# A nanobody against CinA, one side chain at a time

How does a protein grip a surface where oily and charged groups sit side by side? Our site on the damage-inducible protein CinA, from Alphaproteobacteria, mixes leucines and tyrosines with glutamates, lysines and a histidine, across helices, strands and loops. Covering the nonpolar parts can be favorable, but polar groups that lose their water need new partners.

Here is the target: MNFDKKTYTLASDIIKISSRIGHRIIVAESCTGGLISAALTEVSGAGKVIEGGFFVYSNEMKFKQLGISEDLYMEYGSVSKEMAYQMAHGALENSNANIALGVTGIAGPTGGTPEKPVGLVHICALQKNGDKFEMKYIFRGEDRSGIRMKTVGEALTILKQIIDKNQYA

And here is the starting nanobody: QVQLQESGGGLVQAGGSLRLSCAASGSVSSLYRLTWYRQAPGKQREWVATMLLGDYELYASSVEGRFTLSRDNAKNTVYLQMNSLKPEDTAVYYCNLSRRGKQYWGQGTQVTVSS

The two are predicted to dock like this:
């Protein structure tokens, strides 16, 4: 059992509302390893909503699968708001989704620096109309699994907020 | 199926300005990456700026604050406004459009900045 009740409830609401309004969702994941996609697809009926996903763990996979340029990687790094944005953009570009998430971060226990510590996560939600939502988190006091699972919760919270807004537009 | 044409290059004194254009023809959408690169003789190609969906603009540190991207969707054209030009900005400037693994390149436009 990998997902708590709050996470499942968020995912269920996202699937129900998105199915009703005809919006499809795609997720580009790095540090979460597919856990956001797994949480969404735990819900019965997800197939009407979930376009798919990209698990782009290596930088090369980000370049090949999402069209992110090496120049932009060299400028901003693999964990940055710019990388999360490019991941969401690439996911939209390579799908028929209405909404994409891009998620990148440092789950640890290694890989952090003073400037980009363990627990740093960037999330971008990008819609086809150009509307975006960007968040930066630093999940302190968490182990690797805790950082990944908190990221899942925040990603679903962002999606829920967007879908709530879209259903009344 | 997409063709790109750069224009607006020329000779300008240091401190001056130029506006480059990258006009796209064919079936275009706002979901692709439009990037300006430049290449001076004897040097490697250098990333200058990228425009993404939603007018999201990224700039190389060497040009940030001096160069500005803009877009005219009716003309399928992206502009690079270059202000406060320096001799080190001298290069051939290329626009590149990338989508779904396909890349399209223009022929380039020369920018020369005299001291």
């Amino acid at each position: 059992m990998n997902f708590d009740k709050k996470t499942y409830t968020l995912a269920s609401d996202i699937i129900k509302i998105s199915s009703r309004i005809g919006h499809r969702i795609i997720v580009a994941e790095s540090c979460t390893g597919g856990l956001i996609s797994a949480a969404l697809t735990e819900v019965s009926g997800a197939g009407k909503v979930i376009e798919g996903g990209f698990f782009v763990y290596s930088n090369e996979m980000k370049f090949k699968q999402l069209g992110i340029s090496e120049d932009l990687y060299m400028e901003y790094g693999s964990v940055s708001k710019e990388m999360a944005y490019q991941m969401a953009h690439g996911a939209l570009e390579n799908s028929n989704a209405n909404i994409a998430l891009g998620v990148t971060g440092i789950a640890g226990p290694t890989g952090g620096t003073p400037e980009k510590p363990v627990g740093l996560v960037h999330i971008c939600a990008l819609q086809k109309n150009g509307d975006k939502f960007e968040m930066k988190y630093i999940f302190r006091g968490e182990d690797r699994s805790g950082i990944r699972m908190k990221t899942v919760g925040e990603a679903l919270t962002i999606l829920k907020q967007i879908i709530d807004k879209n259903q009344y537009a | 199926q997409v063709q790109l044409q750069e224009s607006g290059g020329g000779l300008v004194q240091a401190g001056g300005s130029l506006r480059l254009s990258c006009a796209a023809s064919g079936s275009v959408s706002s979901l692709y990456r439009l990037t300006w690169y430049r290449q001076a003789p004897g040097k490697q190609r250098e990333w200058v700026a990228t425009m993404l969906l939603g007018d999201y603009e990224l700039y190389a540190s060497s040009v940030e604050g001096r160069f500005t991207l803009s877009r005219d969707n009716a003309k399928n054209t992206v502009y690079l406004q270059m202000n406060s030009l320096k001799p080190e900005d001298t290069a051939v400037y290329y626009c590149n459009l990338s989508r779904r693994g396909k890349q399209y390149w223009g022929q380039g436009t020369q920018v020369t900045v005299s001291s």

Numbering runs sequentially along each chain and follows no antibody scheme. All the structures and outcomes we discuss are computed, and none is measured. Every mutation is in the binder, and each variant is compared with its parent, the best design so far.

## Leucine 31 to valine

We begin in CDR1 with leucine 31 to valine, and the variant ranks better. Leucine rests against the target's Leu92, whereas valine meets neighboring Glu93. The binder's Tyr32 also gains a backbone hydrogen bond to the target's His89, so the shorter side chain may let the loop settle against this helix. This becomes the parent.

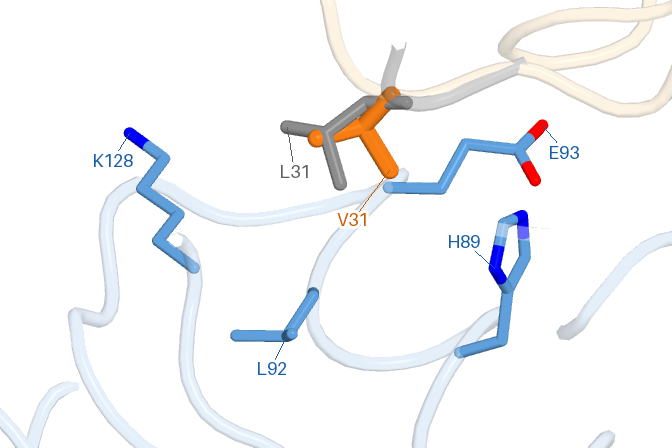
Leucine 31 to valine near His89, Leu92, Glu93 and Lys128, with the old side chain gray, the new one orange and the target's residues blue. Here and below, any dashes link polar atoms that lie close in one sampled model; some don't hold up in repeat predictions, and the text doesn't count them.

## Aspartate 55 to asparagine, arginine 99 to glutamine

Aspartate 55 to asparagine, together with arginine 99 to glutamine, is predicted to be advantageous. Position 55, in CDR2, has no lasting target contact either way. In CDR3, Gln99 replaces arginine's packing on the target's Glu93 with a hydrogen bond from its own backbone, while the binder's Arg100 loses some contact with that glutamate. We cannot divide the credit, and both mutations go forward.

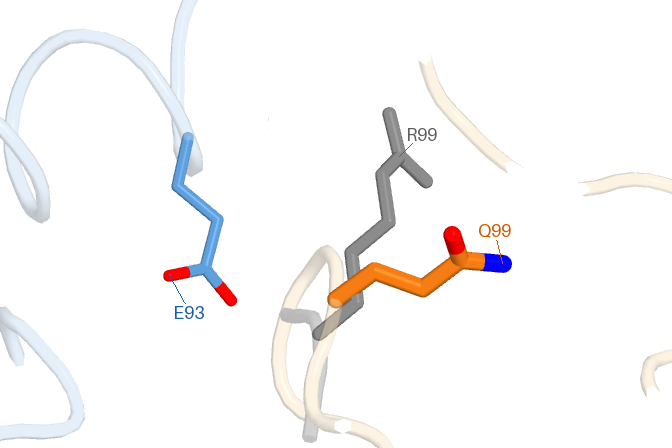
Arginine 99 to glutamine beside the target's Glu93.

## Leucine 52 to tyrosine, tyrosine 56 to histidine

With leucine 52 to tyrosine and tyrosine 56 to histidine, both in CDR2, the modelled interface deteriorates sharply. Leu52 lies against the target's Tyr85, Gln86 and His89. Tyrosine trades the Gln86 packing for a hydrogen bond, and His56 adds one to the target's Lys132. But the binder's Trp47, Leu53 and Leu58 each lose some packing, which the new bonds apparently cannot repay. The parent stays.

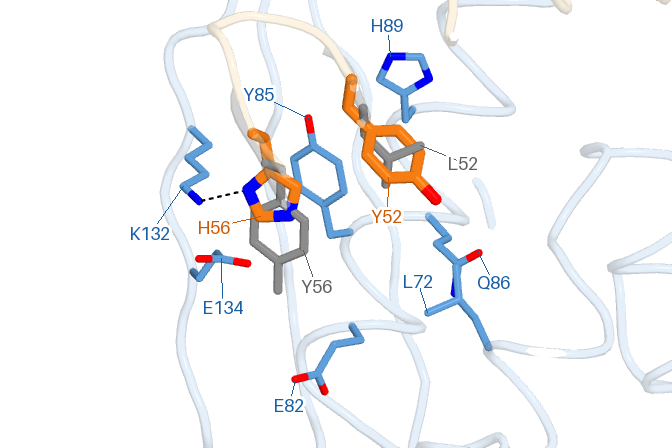
Leucine 52 to tyrosine and tyrosine 56 to histidine, with the target's Tyr85, Gln86, His89 and Lys132.

## Valine 31 to glycine, tyrosine 56 to aspartate

Combining valine 31 to glycine with tyrosine 56 to aspartate gives what is expected to be a much weaker binder. In the current parent, Val31 touches the target's Leu92, Glu93 and Lys128, and Tyr56 covers its Tyr85. The variant cannot be placed reliably on the target. Removing nonpolar surface at both positions is a plausible cause, and we keep neither mutation.

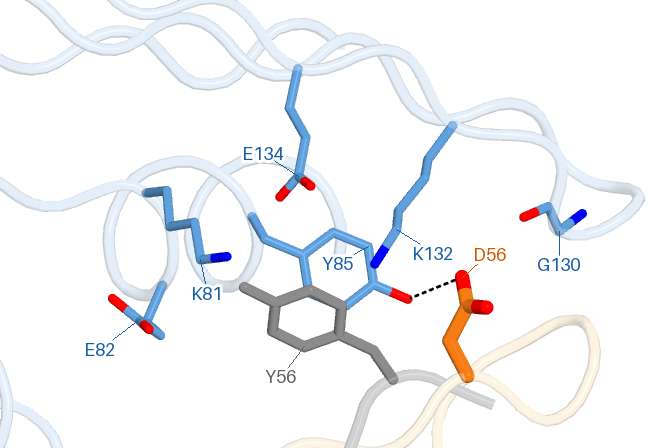
Tyrosine 56 to aspartate near the target's Glu82, Tyr85, Lys132 and Glu134.

## Serine 98 to lysine

Serine 98 to lysine, in CDR3, is predicted to be tolerated, ranking about level with the parent. Serine only grazes the target's Glu93, and lysine does little more with Glu93 and Gly67, forming no salt bridge. The binder's Arg100 also comes close to the like charge of the target's Lys128. Serine stays.

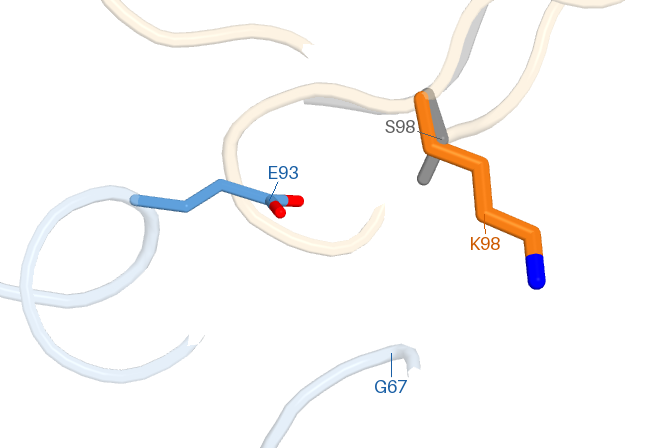
Serine 98 to lysine beside the target's Gly67 and Glu93.

## Threonine 50 to tyrosine, leucine 58 to tyrosine

Threonine 50 to tyrosine, paired with leucine 58 to tyrosine, ranks far worse. In the parent's CDR2, Thr50 brushes the target's Leu72, and Leu58 nestles among its Leu72, Tyr76, Glu82 and Gln86. No dependable bound structure emerges for the variant. Two rings may be more than this space can hold, and we return to the parent.

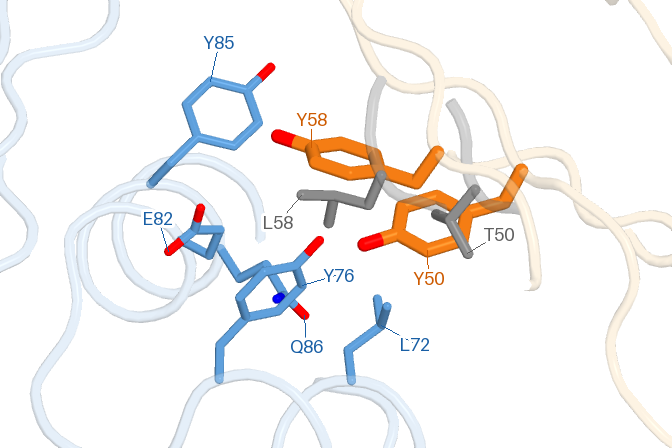
Threonine 50 to tyrosine and leucine 58 to tyrosine, near the target's Leu72, Tyr76, Glu82 and Gln86.

## Leucine 58 to phenylalanine, glutamine 99 to aspartate

Leucine 58 to phenylalanine with glutamine 99 to aspartate is predicted to be severely damaging. Phe58 keeps most of leucine's partners, but both it and Leu52 lose the target's Gln86. Asp99 gives up the backbone bond to the target's Glu93 and brings a negative charge near it. Either mutation could be responsible, and both are dropped.

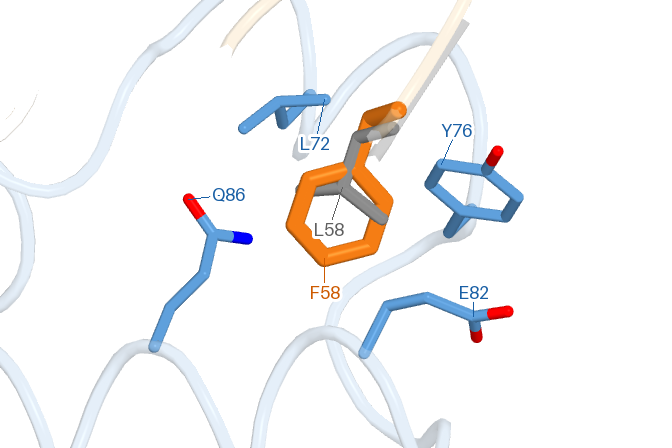
Leucine 58 to phenylalanine among the target's Leu72, Tyr76, Glu82 and Gln86.

## Leucine 52 to glutamate

On its own, leucine 52 to glutamate makes the modelled interface deteriorate greatly. Like tyrosine earlier, glutamate still touches the target's Tyr85 and His89 and hydrogen-bonds to Gln86. Next door, the binder's Leu53 loses its backbone bond to His89 and its packing on the target's Lys128 and Gly130. Despite new polar contacts from the binder's Arg33, this spot seems to favor a compact, nonpolar side chain. Leucine stays.

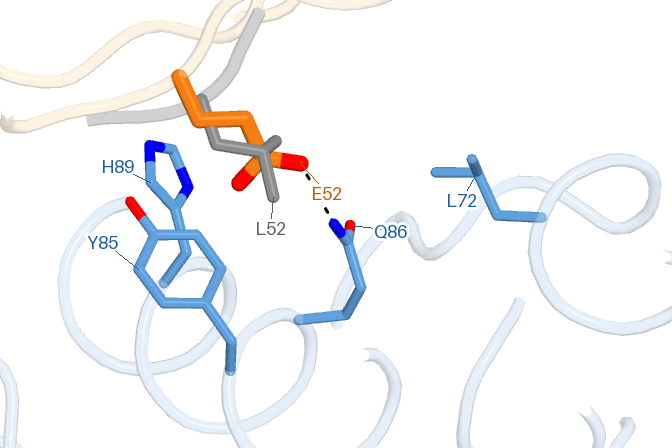
Leucine 52 to glutamate against the target's Tyr85, Gln86 and His89.

## Arginine 33 to threonine, serine 98 to glutamine

The variant with arginine 33 to threonine and serine 98 to glutamine is expected to be a stronger binder. Arg33, in CDR1, reaches to the backbone of the target's Gly67. Threonine instead hydrogen-bonds to the target's His89 and Glu93, engaging Glu93 through its backbone too. Gln98 takes over the Gly67 backbone bond, packs there, and bonds to Glu93, which serine hardly reaches. The two seem to complement each other, and the pair enters the parent.

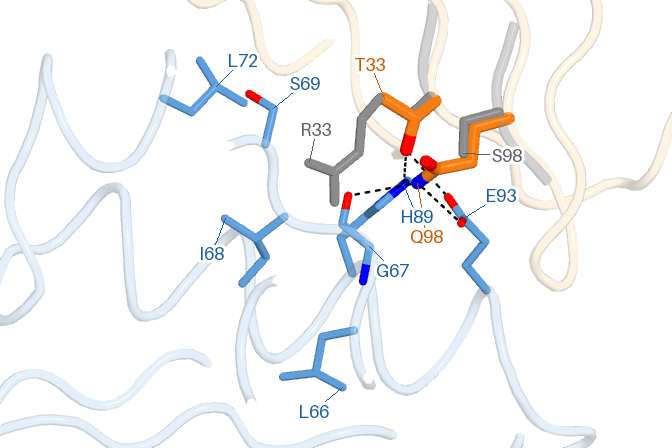
Arginine 33 to threonine and serine 98 to glutamine, with the target's Gly67, His89 and Glu93.

## Leucine 53 to glutamine, glutamine 99 to tyrosine

Leucine 53 to glutamine plus glutamine 99 to tyrosine ranks worse. In CDR2, Gln53 preserves the backbone bonds to the target's Tyr85 and His89 and the packing on Leu126, but exchanges packing on Lys128 for a bond to its backbone. Position 99, in this parent and the variant, scarcely meets the target's Glu93. The lost nonpolar contact may be the cost, though the pairing leaves that open. Neither is kept.

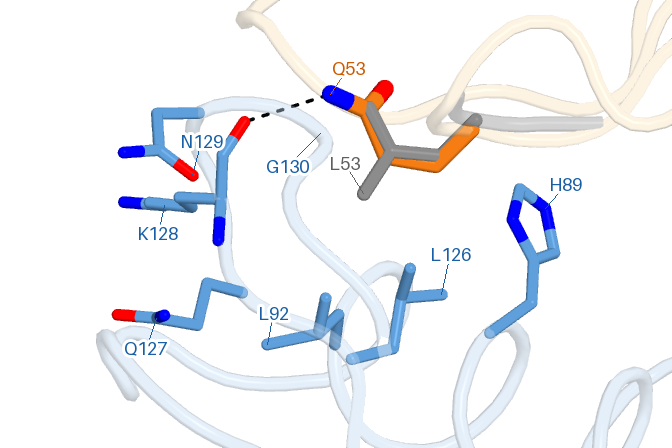
Leucine 53 to glutamine near the target's His89, Leu126 and Lys128.

## Leucine 52 to serine, leucine 53 to phenylalanine

For leucine 52 to serine with leucine 53 to phenylalanine, we expect a far weaker binder. The parent's leucines bridge from the target's Tyr85 and His89 to its Leu126 and Lys128, while the variant has no trustworthy placement. Shrinking one and enlarging the other may spoil that fit, so the parent stands.

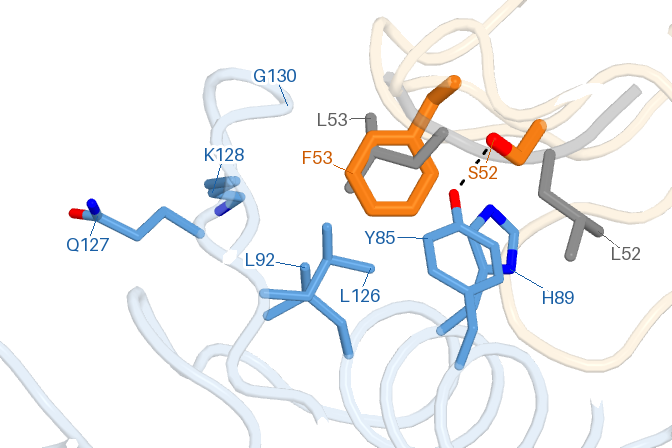
Leucine 52 to serine and leucine 53 to phenylalanine, near the target's Tyr85, His89, Leu126 and Lys128.

## Leucine 53 to tryptophan

Leucine 53 to tryptophan is predicted to be highly damaging. The large ring touches more of the target, including Leu92 and the stretch from Leu126 to Gly130. Yet positions 53 and 32 both lose their backbone bonds to the target's His89, and Val31 loses the target's Leu92 and Lys128. Tryptophan appears to displace its neighbors to make room. We keep leucine.

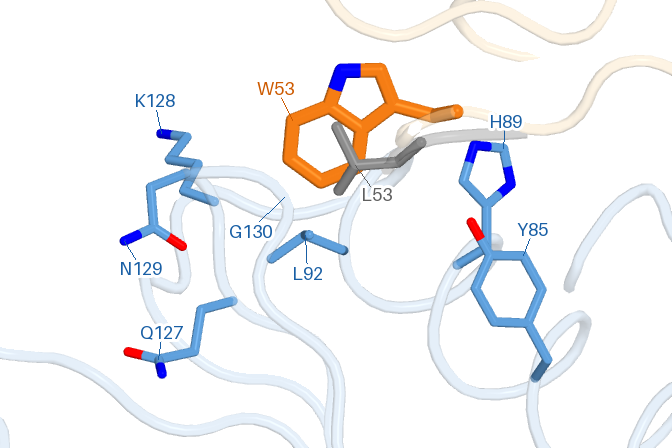
Leucine 53 to tryptophan beside the target's His89, Leu92 and Gln127 through Gly130.

## Threonine 33 to isoleucine, tyrosine 59 to phenylalanine

Threonine 33 to isoleucine, alongside tyrosine 59 to phenylalanine, ranks much worse. Isoleucine is branched like threonine but lacks its hydroxyl, and merely leans on the target's His89, with no bonds to it or Glu93. The binder's Arg100 also loses its bonds to the target's Ser95 and Asn96. Position 59, in CDR2, is peripheral either way, making position 33 the likelier cause. Both are set aside.

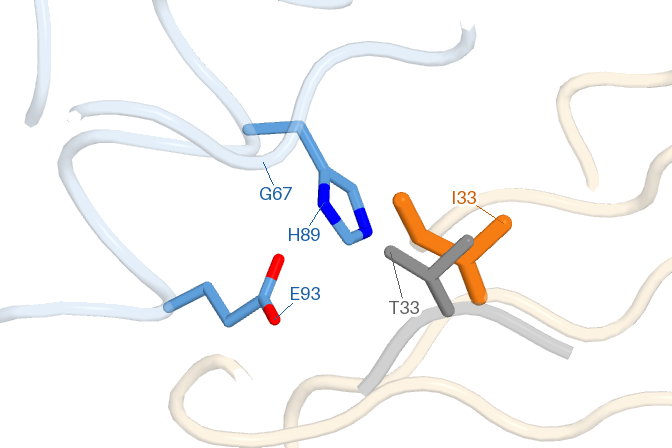
Threonine 33 to isoleucine with the target's Gly67, His89 and Glu93.

## Threonine 33 to leucine, glycine 54 to glutamate

The modelled interface deteriorates badly with threonine 33 to leucine and glycine 54 to glutamate. Leucine also replaces threonine's hydrogen bonds with simple packing on the target's His89. Position 54, in CDR2, only skims the target before and after, but adjacent Leu53 loses its backbone bonds to the target's Tyr85 and His89. Both loops may be paying a price, and the parent remains.

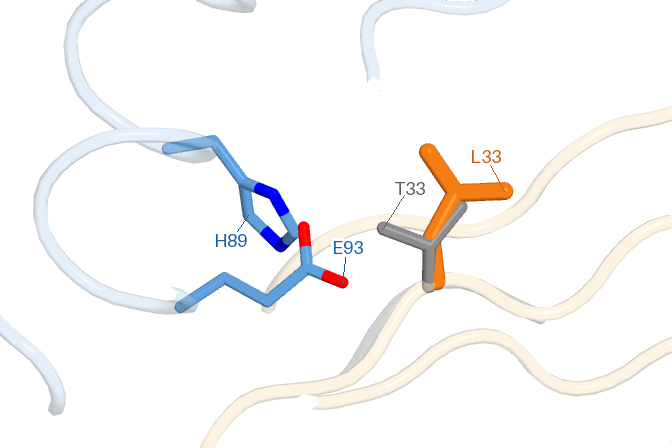
Threonine 33 to leucine beside the target's His89 and Glu93.

## Glycine 54 to proline, tyrosine 59 to asparagine

Glycine 54 to proline with tyrosine 59 to asparagine ranks far below the parent. Proline gains packing on the target's Asn129 and Gly130, and position 59 stays marginal. However, Leu53 loses the target's Leu126 and its backbone bond to Tyr85, and Thr33 loses its bond to His89. Proline's rigid ring may forbid a loop shape that glycine allows. We discard both.

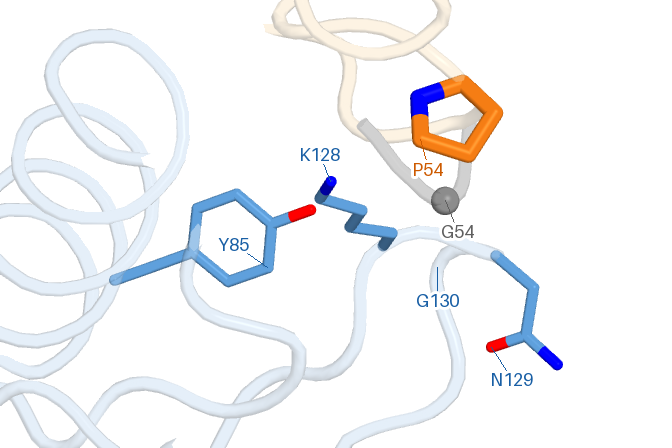
Glycine 54 to proline near the target's Tyr85, Lys128, Asn129 and Gly130.

## Threonine 33 to asparagine, glycine 54 to histidine

Threonine 33 to asparagine with glycine 54 to histidine is expected to give a weaker binder. Although polar, asparagine fails to reproduce threonine's bonds to the target's His89 and Glu93. His54 bonds to the backbone of the target's Gln127 and Gly130, while Leu53 slips off Lys128. Polarity at 33 seems insufficient without the geometry to match, though either mutation may contribute. Neither goes forward.

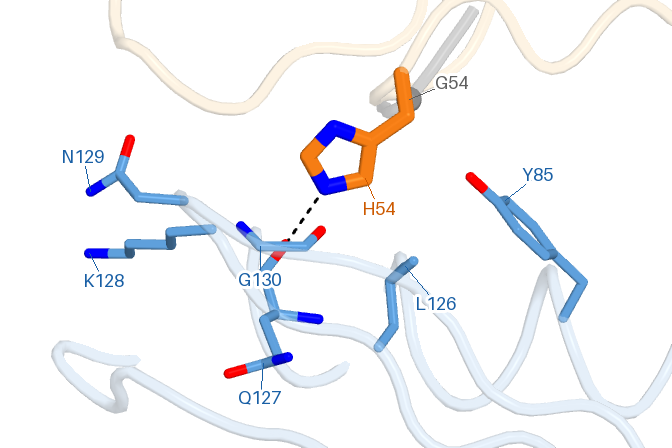
Glycine 54 to histidine near the target's Gln127, Lys128 and Gly130.

## What this target wants

The best design carries leucine 31 to valine, arginine 33 to threonine, aspartate 55 to asparagine, serine 98 to glutamine and arginine 99 to glutamine. It ranks far better than the start, with a confidently predicted interface.

Here is its sequence: QVQLQESGGGLVQAGGSLRLSCAASGSVSSVYTLTWYRQAPGKQREWVATMLLGNYELYASSVEGRFTLSRDNAKNTVYLQMNSLKPEDTAVYYCNLQQRGKQYWGQGTQVTVSS

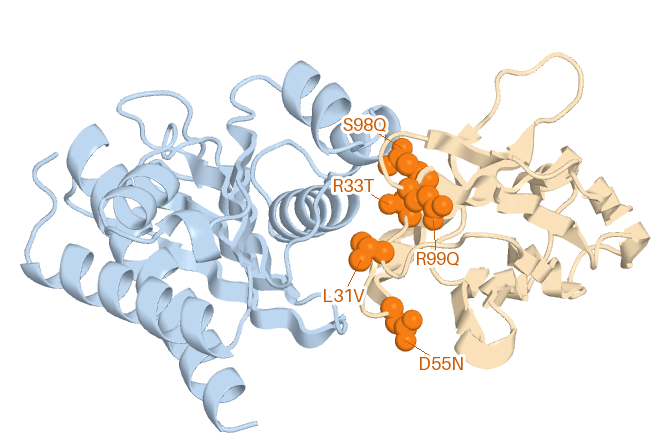
The final complex, with the target pale blue, the binder pale orange and side chains that differ from the start as orange spheres.

The predictions favor two kinds of chemistry. The first is fitted nonpolar packing. The binder's Leu52 and Tyr56 cover the target's Tyr85, Leu53 reaches its Leu126 and Lys128, and Val31 meets its Leu92. The binder's Leu58, Thr50 and framework Trp47 gather around the target's Leu72.

The second is well-placed hydrogen bonding around the target's His89 and Glu93, from a small hydroxyl at binder position 33, a longer neutral amide at 98, and the backbones of 32 and 53. The binder's Arg100 and Gly101 extend that network to the target's Asn94 through Asn96.

The predictions disfavor charge at 52 and a bulky ring at 53. Less certainly, since these mutations come in pairs, they discourage aromatics at 58, nonpolar residues at 33 and replacing glycine at 54. Above all, they favor preserving the fit along the target's His89 helix over adding contacts that disturb it.